# An antibody Fv against quinol monooxygenase YgiN

The target was YgiN, a bacterial quinol monooxygenase.

Target sequence: MIKVIAKSFPKEGKVENILELSKELVKETLKENGCIKYEMYQDIKDPNVLIMIEEWETIEDLNSHMASEHFKRIVPKIGEYREKDSEISVCKKLI

The site combined a helical surface, running from I59 to E80, with neighbouring strand residues such as I2, V4 and V90 and a loop carrying D85.

Starting Fv: VH: QVQLLQSGAELVRPGSSVKISCKASGYDFANNLMHWVKQRPGQGLEWIGQIFPVFDDTHYNGNFRDKATLTADKSSSTAYMHLSSLTSEDSAVYFCARNKPFRGPFDYWGQGTLVTVSA VL: DIQMTQSPASLSVSVGETVTITCRASENIYKYLIWYQQKQGKSPQLLVYAASKLADGVPSRFSGSGSGTQYSLKINSLQSEDFGSYYCQHKDPFGATFGAGTKLEIK

Modelled complex:
């Protein structure tokens, strides 16, 4: 099981733009084999921090996700609304 | 202060094998991809393969699948490339390179290791 | 596998000129396009990623552009330290492909 925690930093006033694109990304991603969880959260203390929490059965399922048509098409568009590069942690479960 | 320090030059005979190393410092080695790249004299860059050390996950250029084997030692933060059945076509400089977060570019490169295959 | 066709293979140019190097992908790569510079005898260095984002410390005379299958690296007002080889690259989760390279030589 693979856990991914992806923190993104929208440009001022662009949270809604990212959310709209993310709805399609989430919808298509949840159809993928090996996708256990794919959910977007907003930091309670800082509304300009968005967090995608993902769970995948295998590393190959995560690799397939990042090579998917919906990922390749949508993620760069989301990137245009970010102030800086995302912070991504790819984790394995220890306990 | 990310640094990738490769092992020294190798002079080897045809048909033998060689193992070269890339010692990483200044970042979380286990959670970043490491790549290997070949460059023959006067020629361009050719991607060999990648390893994701935390999962021991590897992918290879098909031209190198029977030539190169990538491994990683997380405790020493060192990536290795084993080249087998060496011929003169394997004479090249070999680079290791780190992948900037997950899908990022190769933002840090080792200094290169010259391998010379000579009778 | 995605093929990367880089042109020209070489250029002879003078300091102060403007240079454009092109890279064509065999299919849409969605701006997942990277540029590297390699000076003779040295390791490659990152110049541009995500088609147009300059790496830290890269002079503003460098710019990347493009979308779909067509991408360019432009060097405005070329300096003596800019001579060397340039490579485009596409990368996905399963591997990477370099263009054949462009050697930029002083005229």
């Amino acid at each position: 099981m693979i856990k991914v925690i992806a923190k993104s930093f929208p440009k001022e006033g662009k949270v809604e733009n990212i959310l709209e694109l993310s709805k399609e990304l989430v919808k298509e991603t949840l159809k993928e084999n090996g996708c256990i969880k794919y959910e977007m959260y907003q930091d309670i203390k800082d509304p300009n921090v968005l967090i995608m929490i993902e769970e995948w059965e295998t590393i190959e399922d995560l690799n397939s996700h990042m090579a998917s048509e919906h990922f390749k098409r949508i993620v760069p568009k989301i990137g245009e609304y970010r102030e800086k590069d995302s912070e991504i942690s790819v984790c394995k479960k220890l306990i | 202060q990310v640094q990738l320090l490769q092992s020294g030059a190798e002079l080897v005979r045809p048909g033998s094998s060689v193992k070269i190393s890339c010692k990483a410092s200044g970042y979380d080695f286990a959670n970043n991809l490491m790549h290997w790249v070949k460059q023959r004299p006067g020629q361009g860059l050719e991607w060999i393969g990648q390893i994701f050390p935390v999962f021991d996950d590897t992918h290879y250029n098909g031209n190198f699948r029977d030539k190169a084997t990538l491994t990683a030692d997380k405790s020493s933060s060192t990536a290795y490339m084993h080249l087998s059945s060496l011929t003169s076509e394997d004479s090249a400089v070999y680079f290791c390179a780190r992948n900037k977060p997950f899908r990022g570019p190769f933002d840090y490169w080792g200094q290169g290791t010259l391998v010379t295959v000579s009778a | 596998d995605i093929q990367m066709t880089q042109s020209p293979a070489s250029l002879s140019v003078s300091v102060g000129e403007t240079v454009t190097i092109t890279c064509r992908a065999s299919e849409n790569i969605y701006k997942y396009l990277i540029w590297y510079q390699q000076k003779q005898g040295k390791s490659p260095q990152l110049l541009v990623y995500a088609a147009s984002k300059l790496a830290d410390g890269v002079p503003s005379r460098f710019s990347g552009s493009g979308s779909g299958t067509q991408y360019s690296l432009k060097i405005n007002s070329l300096q003596s330290e800019d001579f060397g080889s340039y490579y485009c690259q596409h990368k996905d989760p399963f591997g990477a492909t370099f263009g054949a390279g462009t050697k930029l030589e002083i005229k």

Binder residues are marked HC (heavy chain) or LC (light chain), and unmarked residues belong to the target. Numbering is sequential along each chain and follows no antibody scheme. All structures and outcomes here were computed, and none was tested in the laboratory. Each candidate was built from, and compared with, the working design, meaning the best one up to that point.

## 1. HC D57→H

HC D57→H, in CDR-H2, was predicted to be neutral. The aspartate had rested against I59 and hydrogen-bonded to N63, but sat close to the like-charged E60. Histidine kept the I59 contact, packed against E60 and moved its hydrogen bond there. Easing the repulsion may have merely offset the lost N63 bond, and the starting design stayed in place.

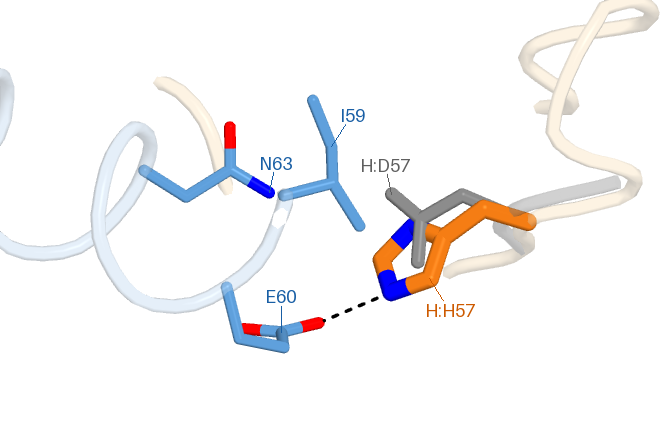
HC D57→H near I59, E60 and N63, with the old side chain gray, the new one orange and target residues blue. The close-ups each come from a single predicted structure, whose polar contacts are dashed; the description keeps to bonds found in a majority of the models.

## 2. HC R103→F

With HC R103→F in CDR-H3, the ranking hardly moved. Arginine had donated a hydrogen bond to the M66 backbone, whereas phenylalanine lay against F71. Elsewhere, HC F52 lost I59, LC Y49 lost its bond to D85, and HC D57 no longer sat close to E60. The gains and losses apparently cancelled, and the mutation was not kept.

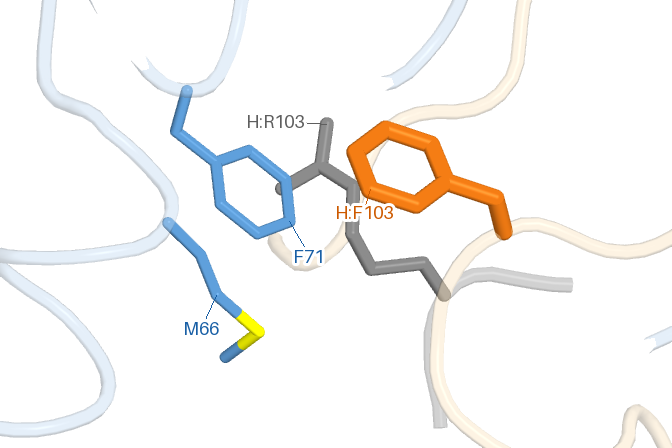
HC R103→F with target residues M66 and F71.

## 3. HC P105→K

The CDR-H3 mutation HC P105→K ranked higher and became the working design. Proline had made no steady contact, while lysine formed a salt bridge with D85. HC F102 also gained V4 and I88, and HC R103 left the M66 backbone for D85. The salt bridges from LC K31 to E80 and LC K53 to D85 disappeared. The benefit could have come from the new charge pair, the repositioned loop or both.

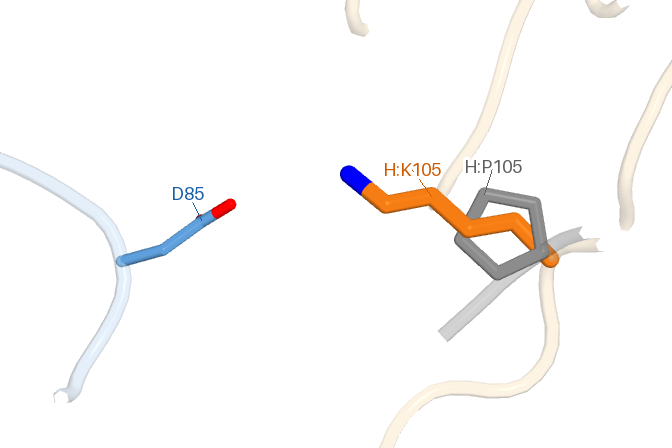
HC P105→K with target residue D85.

## 4. LC Y32→Q

LC Y32→Q, in CDR-L1, left the ranking about where it was. Tyrosine had packed against K72 and P76, and glutamine only grazed P76. The full aromatic contact therefore seemed dispensable with this replacement, but nothing was gained and tyrosine stayed.

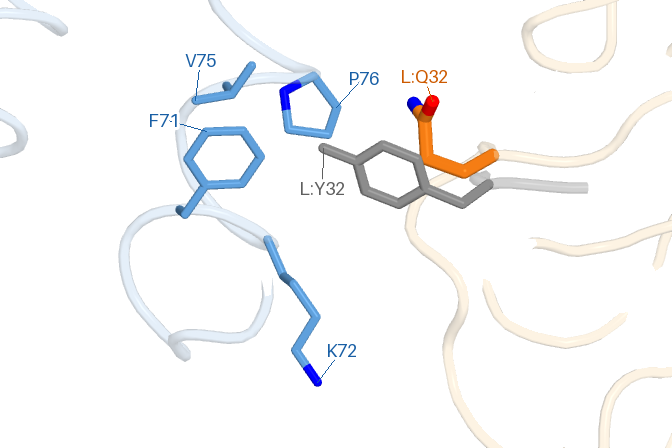
LC Y32→Q beside F71, K72, V75 and P76.

## 5. HC D57→H

Tried on the design carrying HC K105, HC D57→H again made no appreciable difference. Histidine once more traded the N63 hydrogen bond for one to E60, and HC H59 also bonded to E60. Meanwhile, HC K105 lost its salt bridge and HC P101 lost a contact with V90. Better local pairing may have been offset in CDR-H3, and the mutation was set aside.

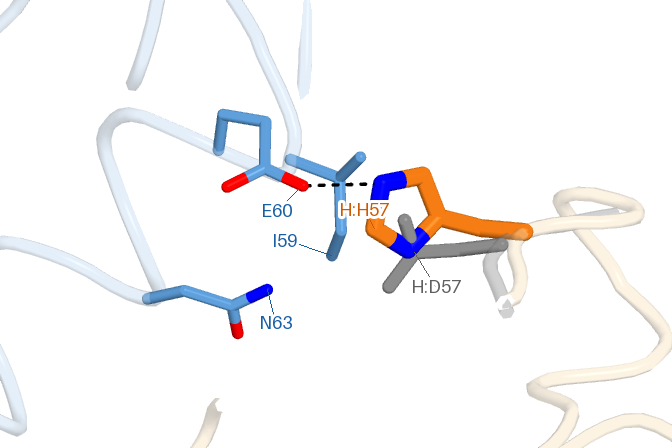
HC D57→H among I59, E60 and N63.

## 6. HC F55→L

HC F55→L, in CDR-H2, was expected to hurt greatly and was rejected. Phenylalanine had covered a largely hydrophobic patch formed by I2, I59, V90 and K92. The leucine variant could not be placed on the target with confidence, so its contacts were unknown. A smaller, branched side chain may have covered this patch less well than a flat ring.

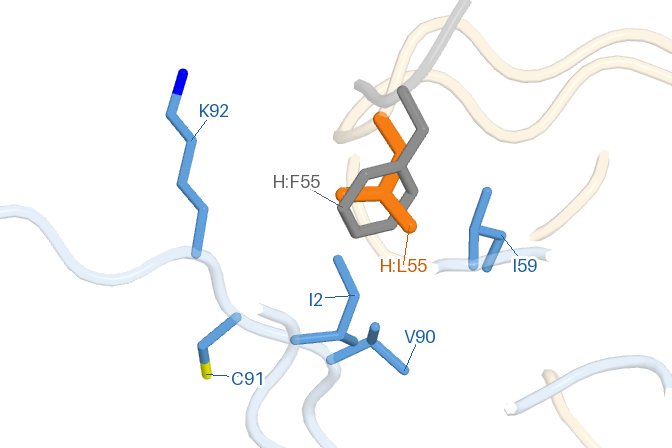
HC F55→L with I2, I59, V90, C91 and K92.

## 7. LC Y30→E

The candidate with LC Y30→E in CDR-L1 ranked far lower and was discarded. Tyrosine had lain against K72 and R73, and no reliable binding arrangement emerged for glutamate. An acid might seem a natural partner for these basic residues, but their long side chains also offer surface for a ring to pack on. That packing may have mattered more than charge.

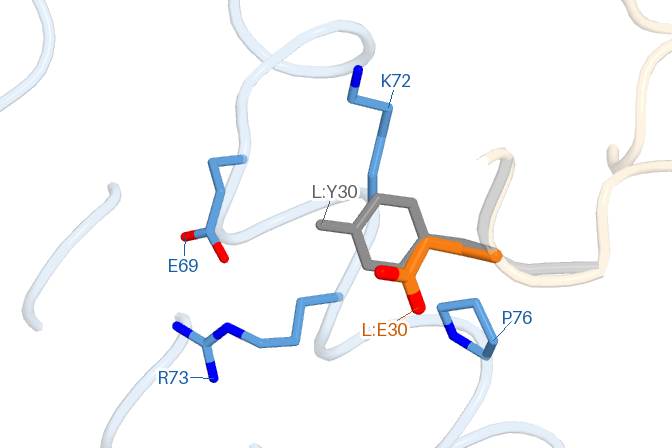
LC Y30→E, with the variant overlaid on the earlier design's pose, near E69, K72, R73 and P76.

## 8. LC P93→I

LC P93→I, in CDR-L3, was predicted to be strongly deleterious, so proline stayed. It had fitted against N63, M66 and A67 on the helix, and isoleucine kept N63 and M66 but lost A67. That small change hardly explained so large a drop. Proline's compact shape or its restraint of the loop backbone may have been important.

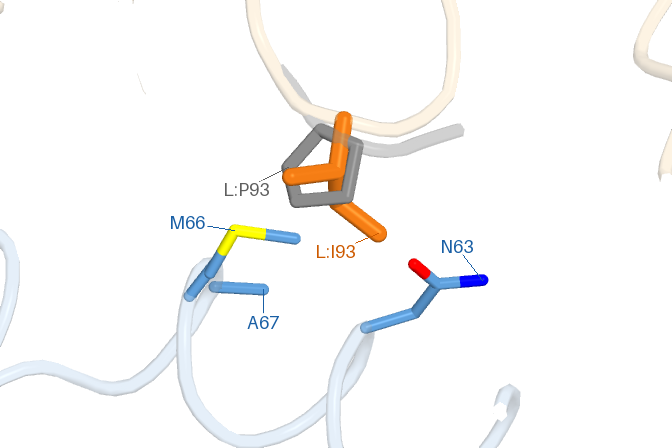
LC P93→I against N63, M66 and A67.

## 9. HC F102→G

HC F102→G, in CDR-H3, gave what was expected to be a much weaker binder, and it was dropped. The ring had sat among V4, L62, M66, I88 and V90, bridging helix and strands. With glycine, the complex could not be modelled confidently. Removing the side chain probably left this hydrophobic pocket empty and may also have loosened the loop.

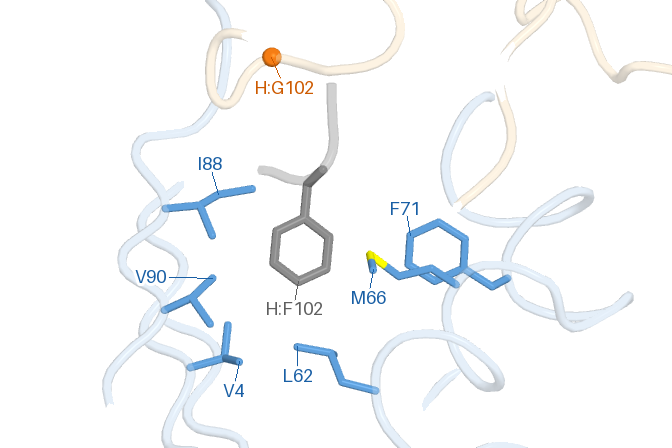
HC F102→G, with the variant overlaid on the earlier design's pose, among V4, L62, M66, F71, I88 and V90.

## 10. LC Y32→V

LC Y32→V was far inferior by the score and was not adopted. Valine lost the packing on K72 and P76 and made no steady contact of its own. Since glutamine had been tolerated, loss of the ring alone could not account for this. Valine may have been too short to reach the helix, or its branching near the backbone may have disturbed CDR-L1.

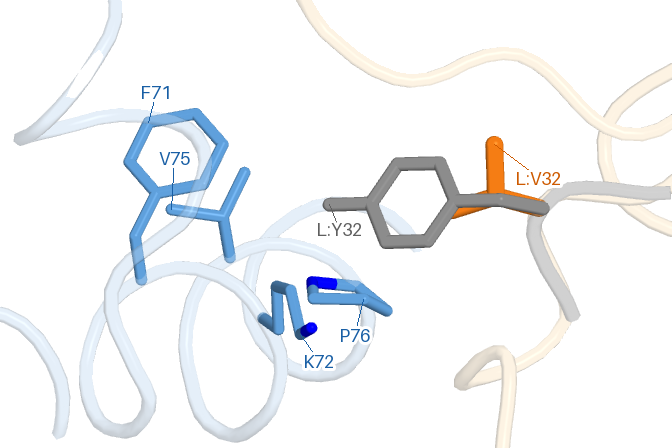
LC Y32→V beside F71, K72, V75 and P76.

## 11. HC G104→S

The prediction for HC G104→S, in CDR-H3, was neutral. Neither glycine nor serine touched the target steadily. The loop apparently had room for a small side chain here but gained nothing from the hydroxyl, and the working design was unchanged.

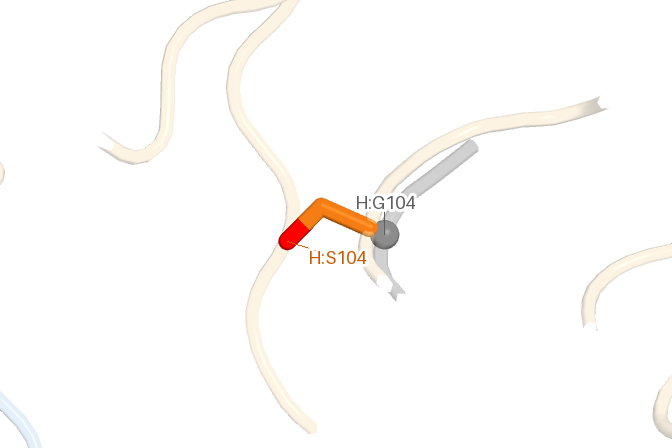
HC G104→S, with no target residue close enough to be drawn.

## 12. LC Y30→N

LC Y30→N ranked much lower and was rejected. Asparagine still touched K72 but lost R73, whereas tyrosine had spanned both. Because a neutral polar residue fared badly, as the acidic one had, the likeliest common cause was loss of the broad aromatic surface.

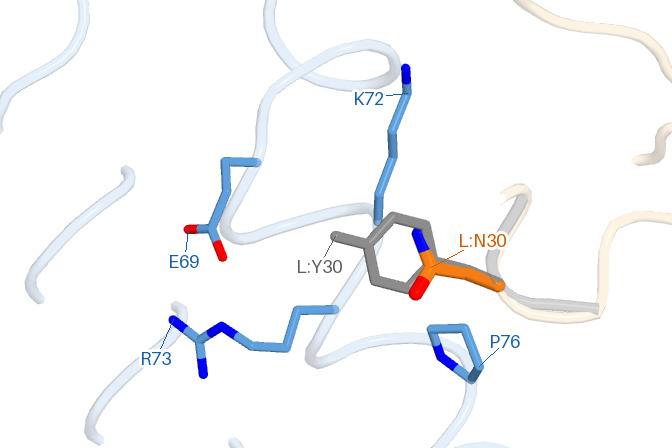
LC Y30→N near E69, K72, R73 and P76.

## 13. HC R103→L

HC R103→L was predicted to be beneficial and joined HC K105 in the working design. Arginine had by then packed on D85, formed a salt bridge with it and hydrogen-bonded to the S86 backbone. Leucine only brushed D85, while LC Y49 gained packing on that residue and HC F102 lost V90.

These contacts did not readily explain the gain. With HC K105 already pairing with D85, a second positive charge may have been redundant. Phenylalanine had been neutral here before that lysine was present, so a general preference for hydrophobic residues was not established.

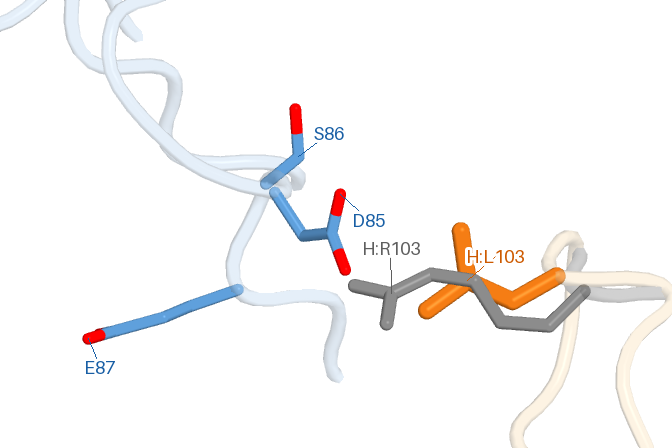
HC R103→L with D85, S86 and E87.

## 14. LC P93→G

A large drop in rank followed LC P93→G, and the candidate was discarded. Glycine made only faint contact with N63 and M66 and none with A67. New contacts from HC H59 to N63 and from LC F94 to S64 and A67 did not compensate. Both a bulkier and a smaller residue had now fared poorly, suggesting that proline's particular fit and rigidity mattered.

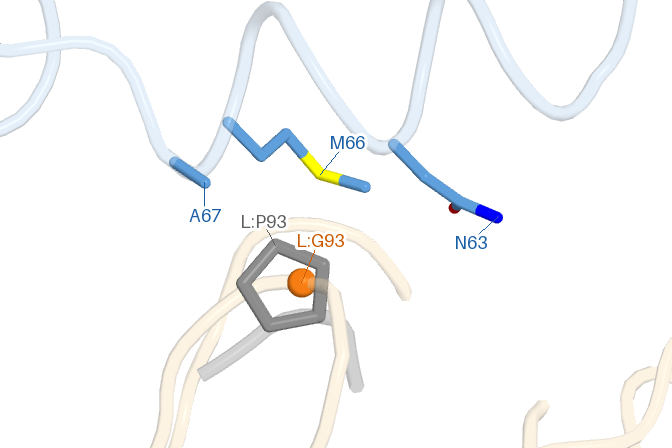
LC P93→G against N63, M66 and A67.

## 15. HC G104→P

HC G104→P was superior by the score and was carried forward alongside HC L103 and HC K105. Like glycine, proline made no steady target contact, so the effect was presumably indirect. Its ring restricts the backbone far more than glycine or serine does, and it may have held CDR-H3 in a shape suited to the site.

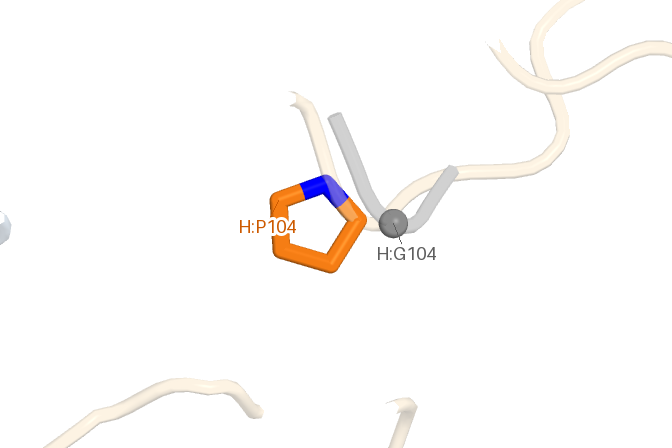
HC G104→P, with no target residue near enough to be drawn.

## 16. LC Y49→E

The framework mutation LC Y49→E was expected to hurt and was not kept. Tyrosine had both packed on D85 and hydrogen-bonded to it. Glutamate replaced those interactions with a negative charge close to that aspartate, and LC K53 lost a hydrogen bond to the G79 backbone. Lost contacts and repulsion could both have contributed.

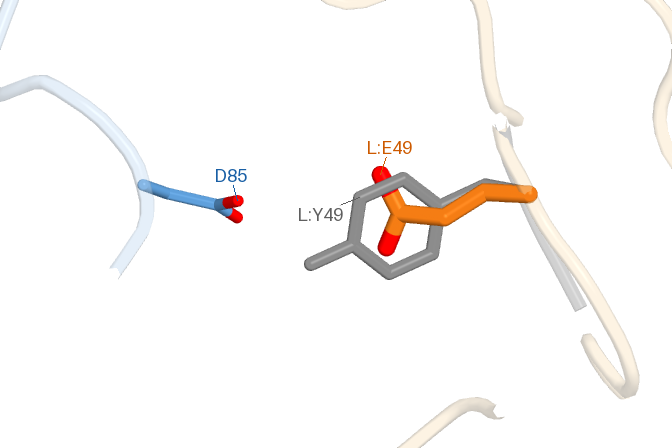
LC Y49→E with target residue D85.

## 17. HC F55→L

On the design with the remodelled CDR-H3, HC F55→L ranked lower, though less severely than before, and phenylalanine stayed. Leucine touched the same residues as the ring did in this design: I2, I59 and V90. HC N31 gained S89 and a bond to the V90 backbone, and HC P101 gained I88. However, HC F52 lost I59, HC D57 lost its N63 bond and HC F102 lost F71. The smaller side chain may have shifted the heavy chain toward the strand at the expense of the helices.

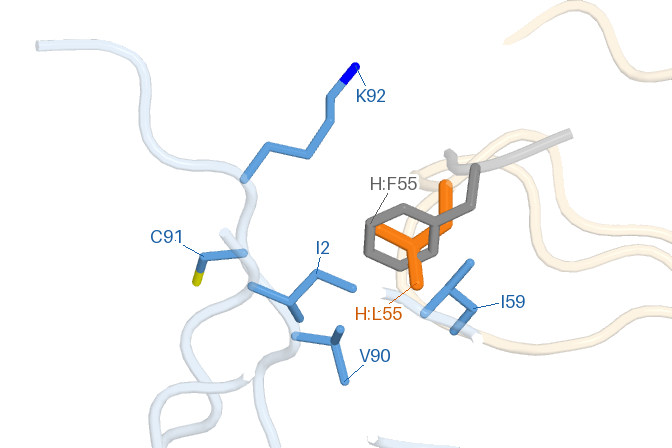
HC F55→L among I2, I59, V90, C91 and K92.

## 18. LC Y49→L

LC Y49→L was predicted to be highly deleterious and was rejected. Leucine made no steady target contact, giving up both the packing and the hydrogen bond at D85, and LC K53 again lost the G79 backbone. Since an uncharged replacement also ranked lower, repulsion could not be the whole story at this position. Tyrosine's reach and hydroxyl probably both counted.

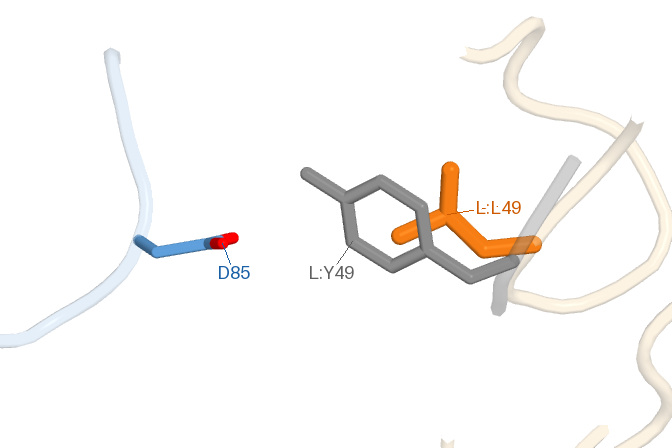
LC Y49→L with target residue D85.

## The best design and what the site favored

The best design carried HC R103→L/G104→P/P105→K, all in CDR-H3. It ranked far higher than the starting Fv, and its interface was predicted with confidence.

Final Fv: VH: QVQLLQSGAELVRPGSSVKISCKASGYDFANNLMHWVKQRPGQGLEWIGQIFPVFDDTHYNGNFRDKATLTADKSSSTAYMHLSSLTSEDSAVYFCARNKPFLPKFDYWGQGTLVTVSA VL: DIQMTQSPASLSVSVGETVTITCRASENIYKYLIWYQQKQGKSPQLLVYAASKLADGVPSRFSGSGSGTQYSLKINSLQSEDFGSYYCQHKDPFGATFGAGTKLEIK

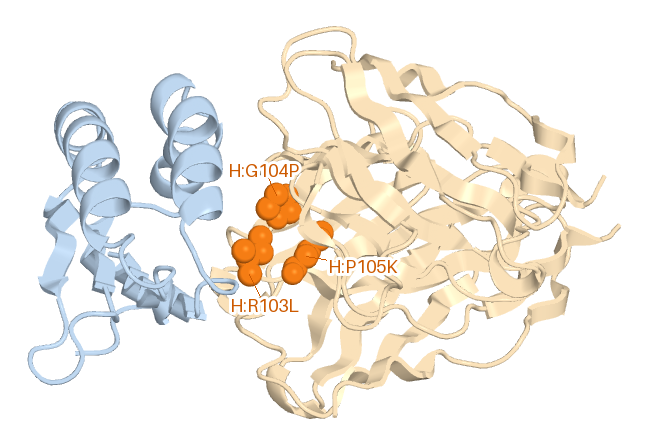
The final complex, with the target pale blue, the binder pale orange and side chains that differ from the start as orange spheres.

The predictions favored aromatic side chains at the main packing positions. HC F102 sat among V4, L62, M66, F71 and I88, HC F55 covered I2, I59 and V90, and LC Y30 lay along K72 and R73. LC P93 suited the helix surface at N63, M66 and A67 better than either replacement.

Around D85, they favored lysine at HC 105 for a salt bridge and tyrosine at LC 49 for packing and a hydrogen bond. With that lysine present, leucine was preferred to arginine at HC 103, and proline helped at HC 104, probably by shaping the loop. There was some latitude at HC 57, which accepted histidine, and at LC 32, which accepted glutamine.

The changes to avoid, by these predictions, were shrinking the aromatic residues at HC 55, HC 102, LC 30 or LC 49, replacing LC P93, and putting valine at LC 32. Charge matching alone was a poor guide, since an acid facing K72 and R73 could not stand in for the tyrosine that had packed against them.